Side-chain replacements in a nanobody modelled against a CSD domain-containing protein

The starting design is a 126-residue nanobody (VHH) whose three CDR loops rest on the strands and adjoining loops of a CSD domain-containing protein from an Acidimicrobiaceae bacterium. All structures and outcomes here are computed, and none has been measured.

Target: MSEEIGTVIWFDQKKGFGFVKVLTPDSEFLNKEVFVHYSNIEAESSFKKLYPGESVSLNVEKNPEGSDKEFSSSNIRGVLGLPLLVDNQDYIYRPIKKRKDNEVGGQEEDESTQEE

Starting design: DVQLVESGGGLVQAGGSLRVSCAASGRTRRTVAMGWFRQAPGKEREFVAAIIVLLRTTYYADSVKGRFTISRDSAKNTVYLQMNSLKPEDTAVYYCAAQGRGRDIDEYDENAYDYWGQGTQVTVSS

A model of the two together, with the target as the first chain:
Amino acid sequence: MSEEIGTVIWFDQKKGFGFVKVLTPDSEFLNKEVFVHYSNIEAESSFKKLYPGESVSLNVEKNPEGSDKEFSSSNIRGVLGLPLLVDNQDYIYRPIKKRKDNEVGGQEEDESTQEE
Amino acid sequence: DVQLVESGGGLVQAGGSLRVSCAASGRTRRTVAMGWFRQAPGKEREFVAAIIVLLRTTYYADSVKGRFTISRDSAKNTVYLQMNSLKPEDTAVYYCAAQGRGRDIDEYDENAYDYWGQGTQVTVSS
């Protein structure tokens, strides 16, 4: 397990998983996209979620060749002991995905519970 | 950038079993969900089953629960649909589909699936 710092690329809050891109300088994992699961998020909130663009600290290890998950993560938390965005006491964050193509999307409210 | 090819369709008697396969190729690491839809003659395409690849969670339409099983072989990037206790109303073209990452997964909504196969015919005779 190697302690790393990264940014959240994508996280499906209803399914409780996503990916973090490792940004730790000189890390063997630099620029790798690492699977993250809600059960490994160290948050005060009962809603264990991450936000696209959020900075996090996490532990990373490489999985055996042929695995669906190239890397595993654990102990996902705020950088430098800072609270995760989900634990911000003054704000609720609502990411809105920028539209790339044809469809007009409405705003989404995300108060979902974790799915099985 | 992801190609899906179905196989294994055919003619089978009611009460019988059939397994259809969906082989994925190309940039398959970006897919987060794979599923099966079907379209009977004169009907709208409908959801059958899905798997969330990295969670291994499976979902089924009520009409097929207990009879159909979706599974995946990660080494082959292949998803299977095992269809047991087949009925004439299961007759349809079966389509494999996949969702890429970047938006919320919606296993039931065909509009959430970015990649589609050409389909394989399953015919159940009475």

Numbering is sequential along each chain, without an antibody scheme. Binder V32 (CDR1), I52, L54 and L55 (CDR2), and R101 and I105 (CDR3) cover an aromatic patch formed by target W10, F17, F19 and F35. Around it, binder R101, E107 and framework R72 form salt bridges with target E33, K15 and D68, respectively. Each step modifies the working design, the best so far, which is initially the starting design. Replacements are always in the binder, and each contact names the binder residue first and its target partners second.

Next to the working design, the D104H/I105L variant is predicted to bind the target far worse. No reliable pose emerges, so its contacts are unknown. The original D104 lies near the like-charged target D12, while I105 packs against W10, K15 and F17 and hydrogen-bonds through its backbone to D12. The variant is discarded.

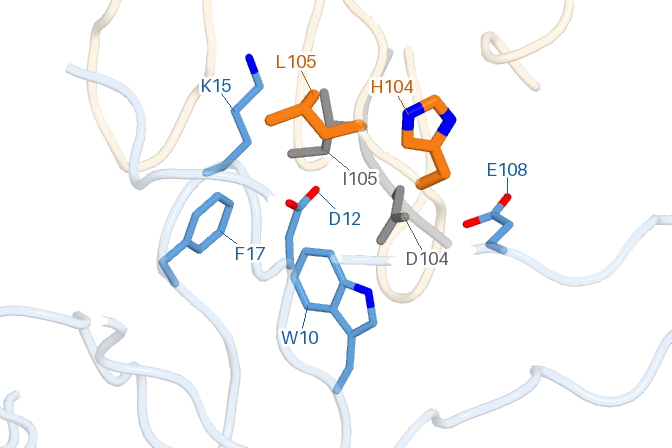
D104H/I105L laid onto the earlier pose near target W10, D12, K15 and F17, with old side chains gray, new ones orange and target residues blue. These views use one predicted model apiece and draw its polar contacts as dashes; the discussion ignores those that don't recur across predictions.

Applied to the working design, R101A/D104F/I105Y strongly disfavors binding in the prediction. Again the pose is uncertain. Alanine cannot reproduce the packing or salt bridge of R101, and the new rings may crowd CDR3, but these effects cannot be separated. The starting design stays.

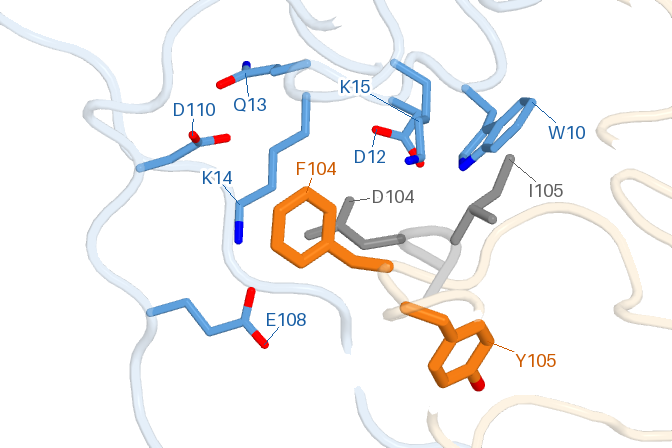
I105Y and D104F laid onto the earlier pose near target W10, D12 and K15.

As a variant of the working design, R29S/L54P/R101F is a stronger predicted binder. F101 gives up the salt bridge to target E33 but adds I9 to its packing on W10 and F19. P54 trades F19 and D68 for F17, retaining F35 and K69. CDR1 position 29 makes no lasting contact in either form. Rigid, nonpolar rings plausibly suit this aromatic surface, and all three replacements are carried forward.

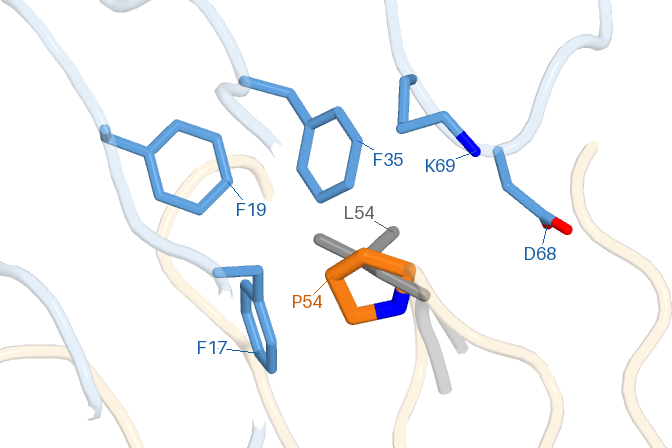
L54P beside target F17, F19, F35, D68 and K69.

For the R56L/F101H variant, computed affinity relative to the working design falls. In CDR2, R56 has been forming a salt bridge with target D68, which leucine only grazes. The smaller, more polar H101 keeps W10 but loses I9 and F19. Either loss could matter, and neither replacement is kept.

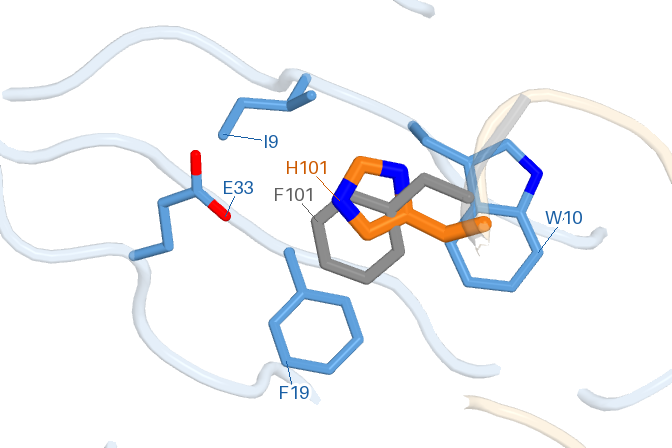
F101H beside target I9, W10, F19 and E33.

Should R103N/E110P be made, recognition of the target is expected to improve. In CDR3, N103 preserves the backbone hydrogen bond to target W10 while removing a positive charge near K97, which probably eases repulsion. Binder position 110 has no stable contact before or after, although proline might stiffen the loop. The pair enters the working design.

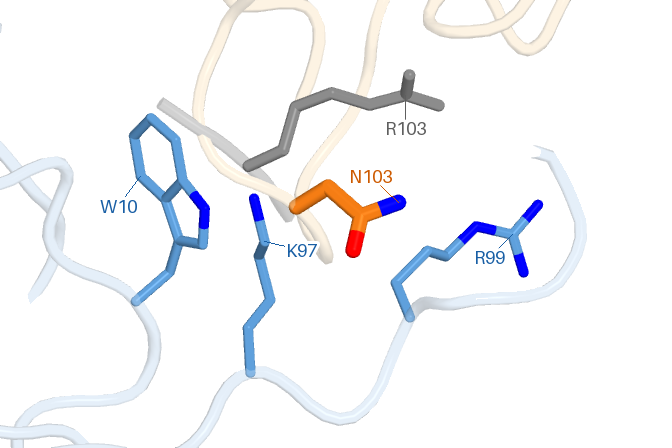
R103N beside target W10, K97 and R99.

Next to the working design, P54Y/L55F/F101Y binds far worse in the model. Y54 spreads onto target D68 and K69 but lacks the backbone bond to K69, and F55 extends from F17 to F35 and H37. Y101 exchanges I9 packing for a hydrogen bond to E33. Broader coverage by larger rings brings no predicted benefit, and the variant is dropped.

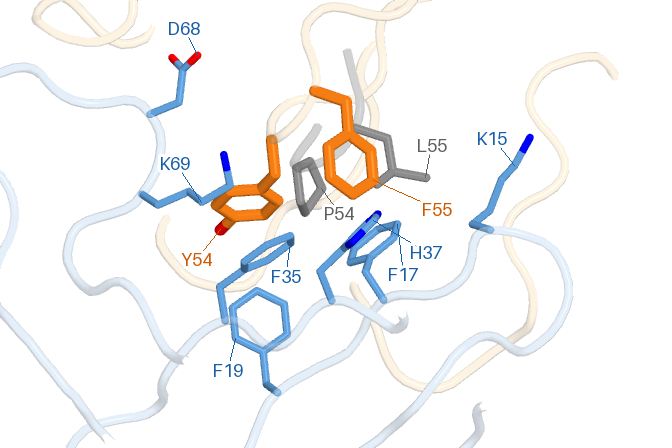
P54Y and L55F beside target F17, F19, F35, H37, D68 and K69.

Applied to the working design, V32I/F101R/N103E is predicted to disfavor binding. E103 forms a salt bridge with target K97, but R101 holds no persistent contact and I32 shifts from W10 to F19, keeping F17. The new ion pair apparently cannot offset the lost packing, and the working design stands.

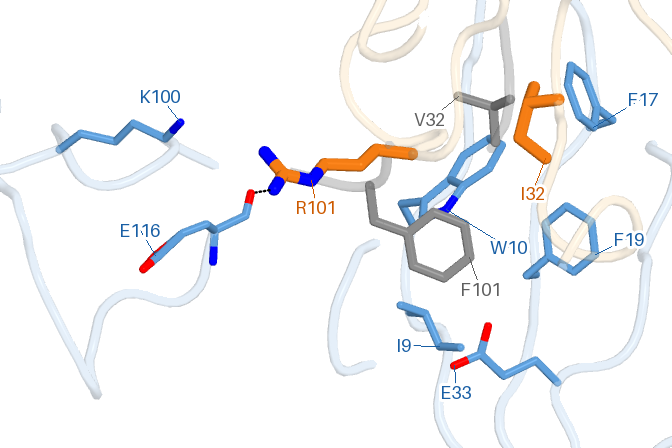
F101R and V32I beside target I9, W10, F17 and F19.

As a variant of the working design, A33L/G100D is a stronger binder by prediction. Neither position, in CDR1 and CDR3 respectively, contacts the target steadily before or after. Elsewhere V32 gains target F19, V53 gains D68 and P54 moves from F19 to K69, while R56 loses its packing on D68. An indirect effect on loop shape is plausible but unproven. Both replacements are retained.

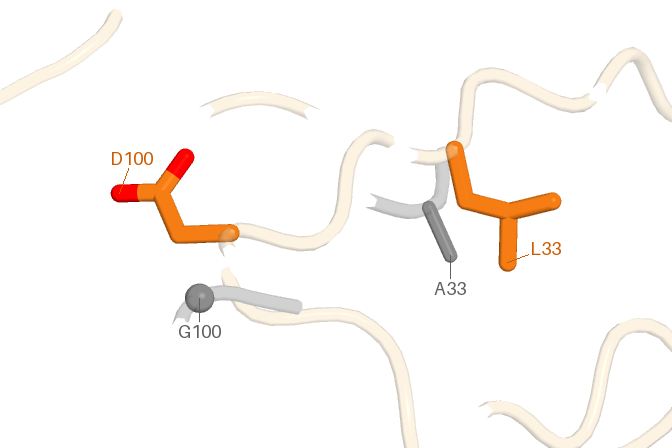
G100D and A33L, with no target residue close enough to be drawn.

For the I52D/Y59L/I105T variant, predicted affinity falls steeply. D52 gains a salt bridge to target K15 but places a charge against F17. In CDR2, L59 cannot make the tyrosine's hydrogen bonds to K15 and E115. T105 bonds to D12 but gives up packing on W10, K15 and F17. Polar groups seem poor substitutes for isoleucine here, and the set is rejected.

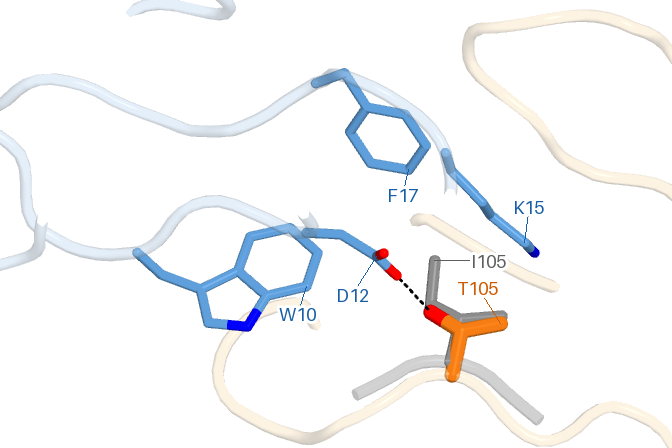
I105T beside target W10, D12, K15 and F17.

Should L55Y/F101M be made, modelled recognition will deteriorate sharply. Y55 leaves target F17 for H37 while keeping F35, and the flexible M101 holds W10 and F19 but misses I9. V32 also loses F19. Coverage of the hydrophobic patch appears to thin, and neither replacement is adopted.

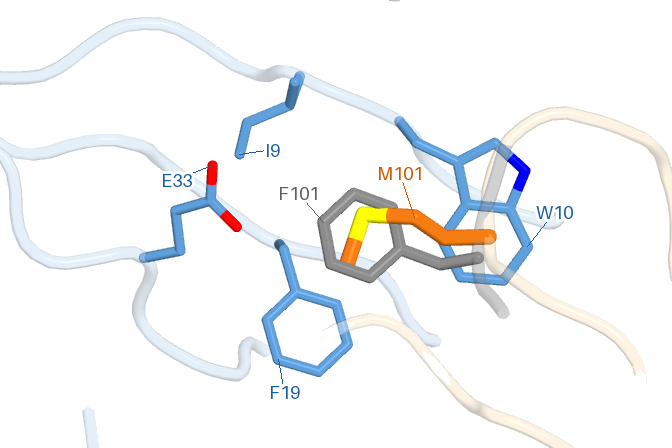
F101M beside target I9, W10, F19 and E33.

Next to the working design, I52V/F101W/I105H is computed to bind far worse. V52 keeps target K15 and F17, and W101 keeps all the phenylalanine's partners while adding E33. H105, however, merely brushes K15, and N103 loses its bonds to W10 and K97. Position 105 is the likeliest cause, though it is not isolated. The variant is set aside.

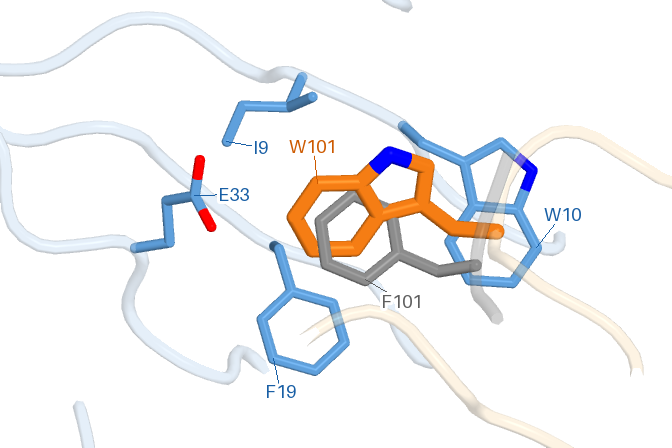
F101W beside target I9, W10, F19 and E33.

Applied to the working design, F101Y/G102M/D104H heavily disfavors predicted binding. Y101 again trades target I9 for E33, and M102 loses the glycine's backbone bond to K97. H104 removes the like-charge pairing with D12, but I105 loses its backbone bond to that residue. CDR3 may be unseated, and the working design is unchanged.

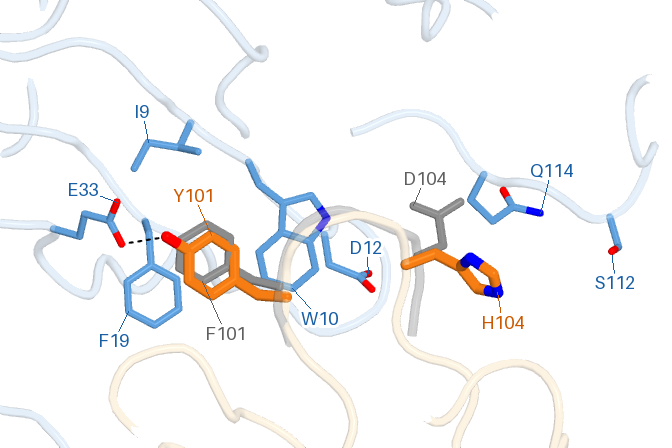
F101Y and D104H beside target I9, W10, D12, F19 and E33.

As a variant of the working design, V53S/D104K is a weaker predicted binder. S53 in CDR2 largely loses the valine's packing on target D68, and V32 loses W10. Despite the charge reversal, K104 only skims D12, K14 and E109, forming no salt bridge. The pair is not kept.

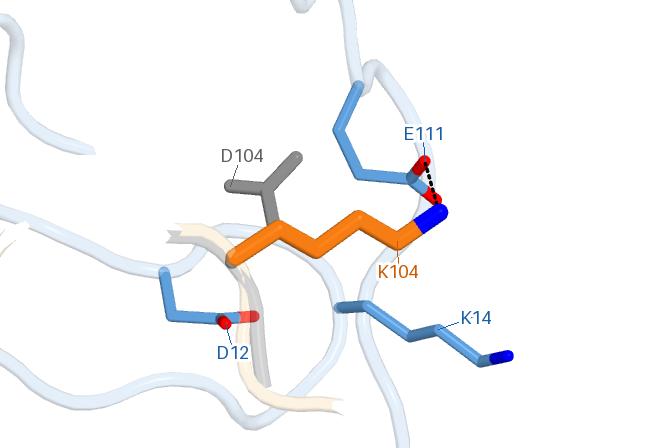
D104K beside target D12, K14 and E111.

For the P54L/F101R variant, modelled affinity drops steeply. Both starting residues recover their original contacts, including the salt bridge from R101 to target E33, but position 54 loses F17 and position 101 loses I9. R30 in CDR1 also loses its own bridge to E33. This reversal supports P54 and F101 as a pair, and both remain.

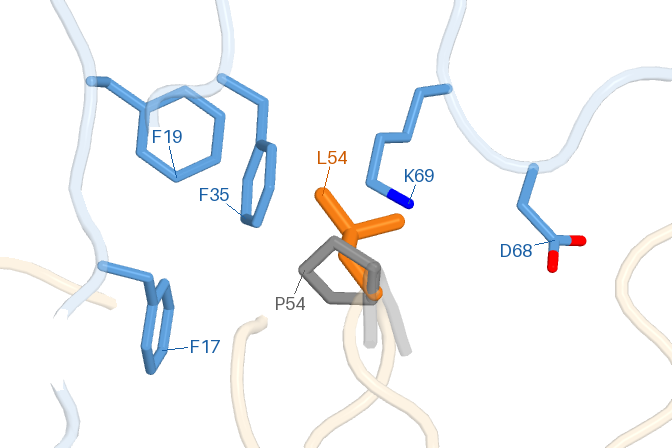
P54L beside target F17, F19, F35, D68 and K69.

Should P54G/Y59I be made, recognition is predicted to deteriorate. G54 makes a backbone bond to target K69 but has no side chain to cover F17 and F35. I59 loses the hydrogen bonds to K15 and E115, and L55 slips off F35. CDR2 is probably less well anchored, and the variant is discarded.

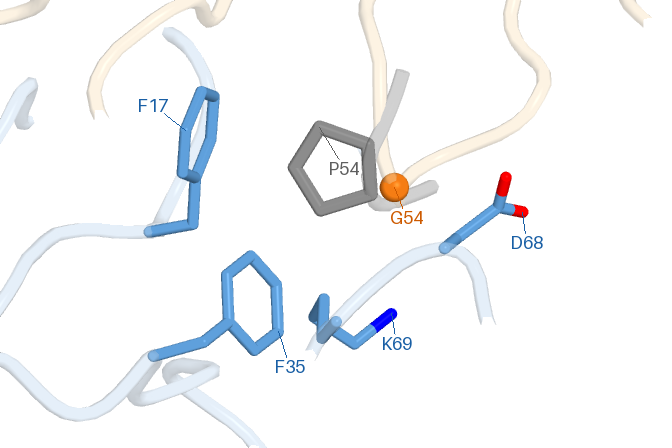
P54G beside target F17, F35, D68 and K69.

Next to the working design, P54Y/F101V is expected to bind far worse. Y54 covers target F17, F19 and F35, but the short V101 misses I9, V32 loses F19 and V53 loses D68. The tyrosine may displace its neighbors rather than add to them. Neither replacement is carried forward.

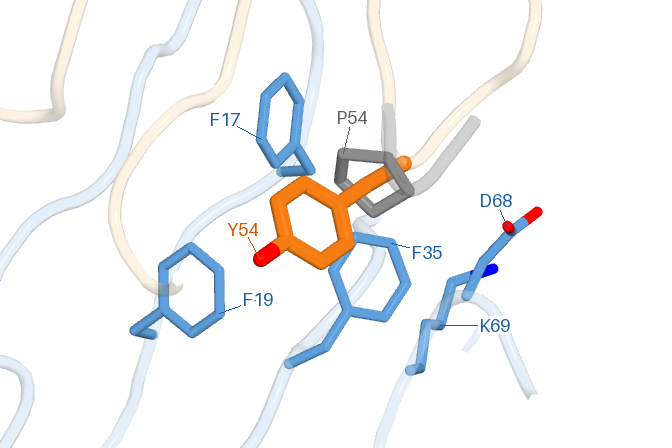
P54Y beside target F17, F19, F35, D68 and K69.

Applied to the working design, P54S/F101Y strongly disfavors binding in the model. S54 retains target F35 and bonds to K69 but loses F17, and V53 loses D68. Y101 this time keeps I9, W10 and F19 while bonding to E33, so lost I9 contact cannot explain every poor prediction involving position 101. The pair is dropped.

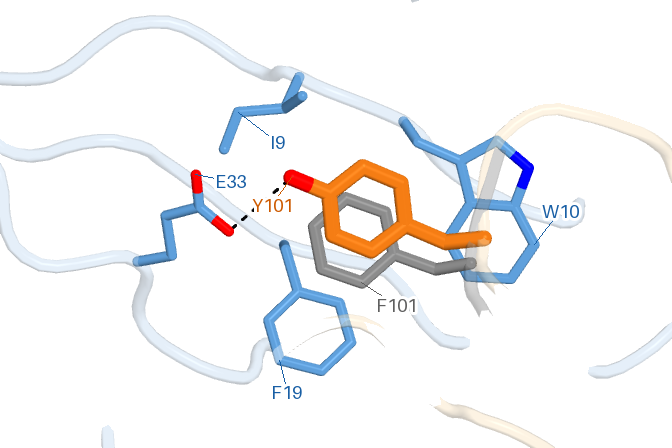
F101Y beside target I9, W10, F19 and E33.

As a variant of the working design, V53Q/G102M is a far weaker predicted binder. Q53 hardly reaches target D68. M102 keeps the backbone bond to K97 and adds packing on I9, yet V32 loses W10 and I105 loses its backbone bond to D12. That bond disappears in both M102 variants, suggesting that glycine helps CDR3 sit properly. The variant is rejected.

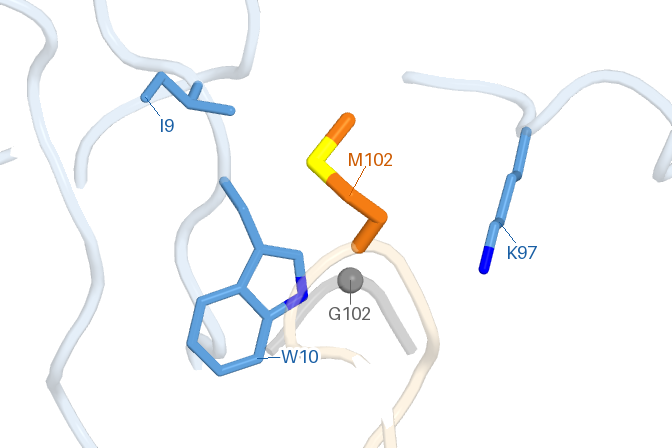
G102M beside target I9, W10 and K97.

The best design overall carries R29S/A33L/L54P/G100D/R101F/R103N/E110P. It is predicted to bind far better than the starting design, with a confidently modelled interface.

Final design: DVQLVESGGGLVQAGGSLRVSCAASGRTSRTVLMGWFRQAPGKEREFVAAIIVPLRTTYYADSVKGRFTISRDSAKNTVYLQMNSLKPEDTAVYYCAAQDFGNDIDEYDPNAYDYWGQGTQVTVSS

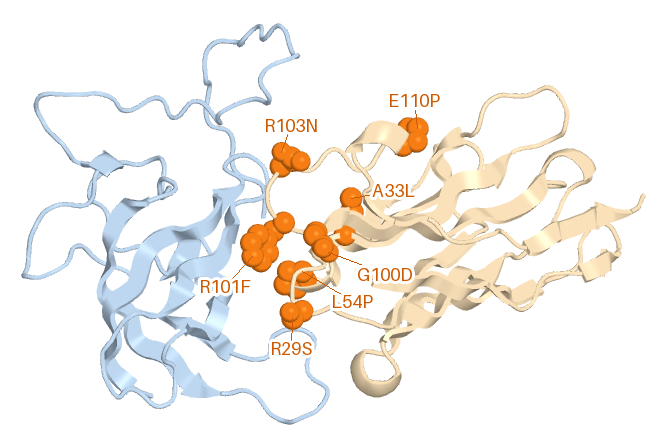
The final complex, with the target pale blue, the binder pale orange and side chains that differ from the start shown as orange spheres.

The predictions favor close-fitting nonpolar side chains over target I9, W10, F17, F19 and F35. Binder F101 and P54 supply these together with V32, I52, L55 and I105, while V53 rests against target D68. The polar rim is met by binder R30 at target E33, by R56, R72 and S74 at D68, and by Y59 and E107 at K15. In CDR3, the favored arrangement is glycine at 102 and neutral asparagine at 103, with backbone bonds from G102, N103 and I105 to target K97, W10 and D12, respectively.

The predictions argue against exchanging this packing for salt bridges, placing larger rings at binder positions 54 and 55, or removing the hydrogen bonds of Y59. Every variant that replaces F101, P54 or I105 fares worse, as does every one that replaces D104, despite its nearness to target D12. Because replacements always come in groups, these preferences are inferences from combinations rather than effects of single residues.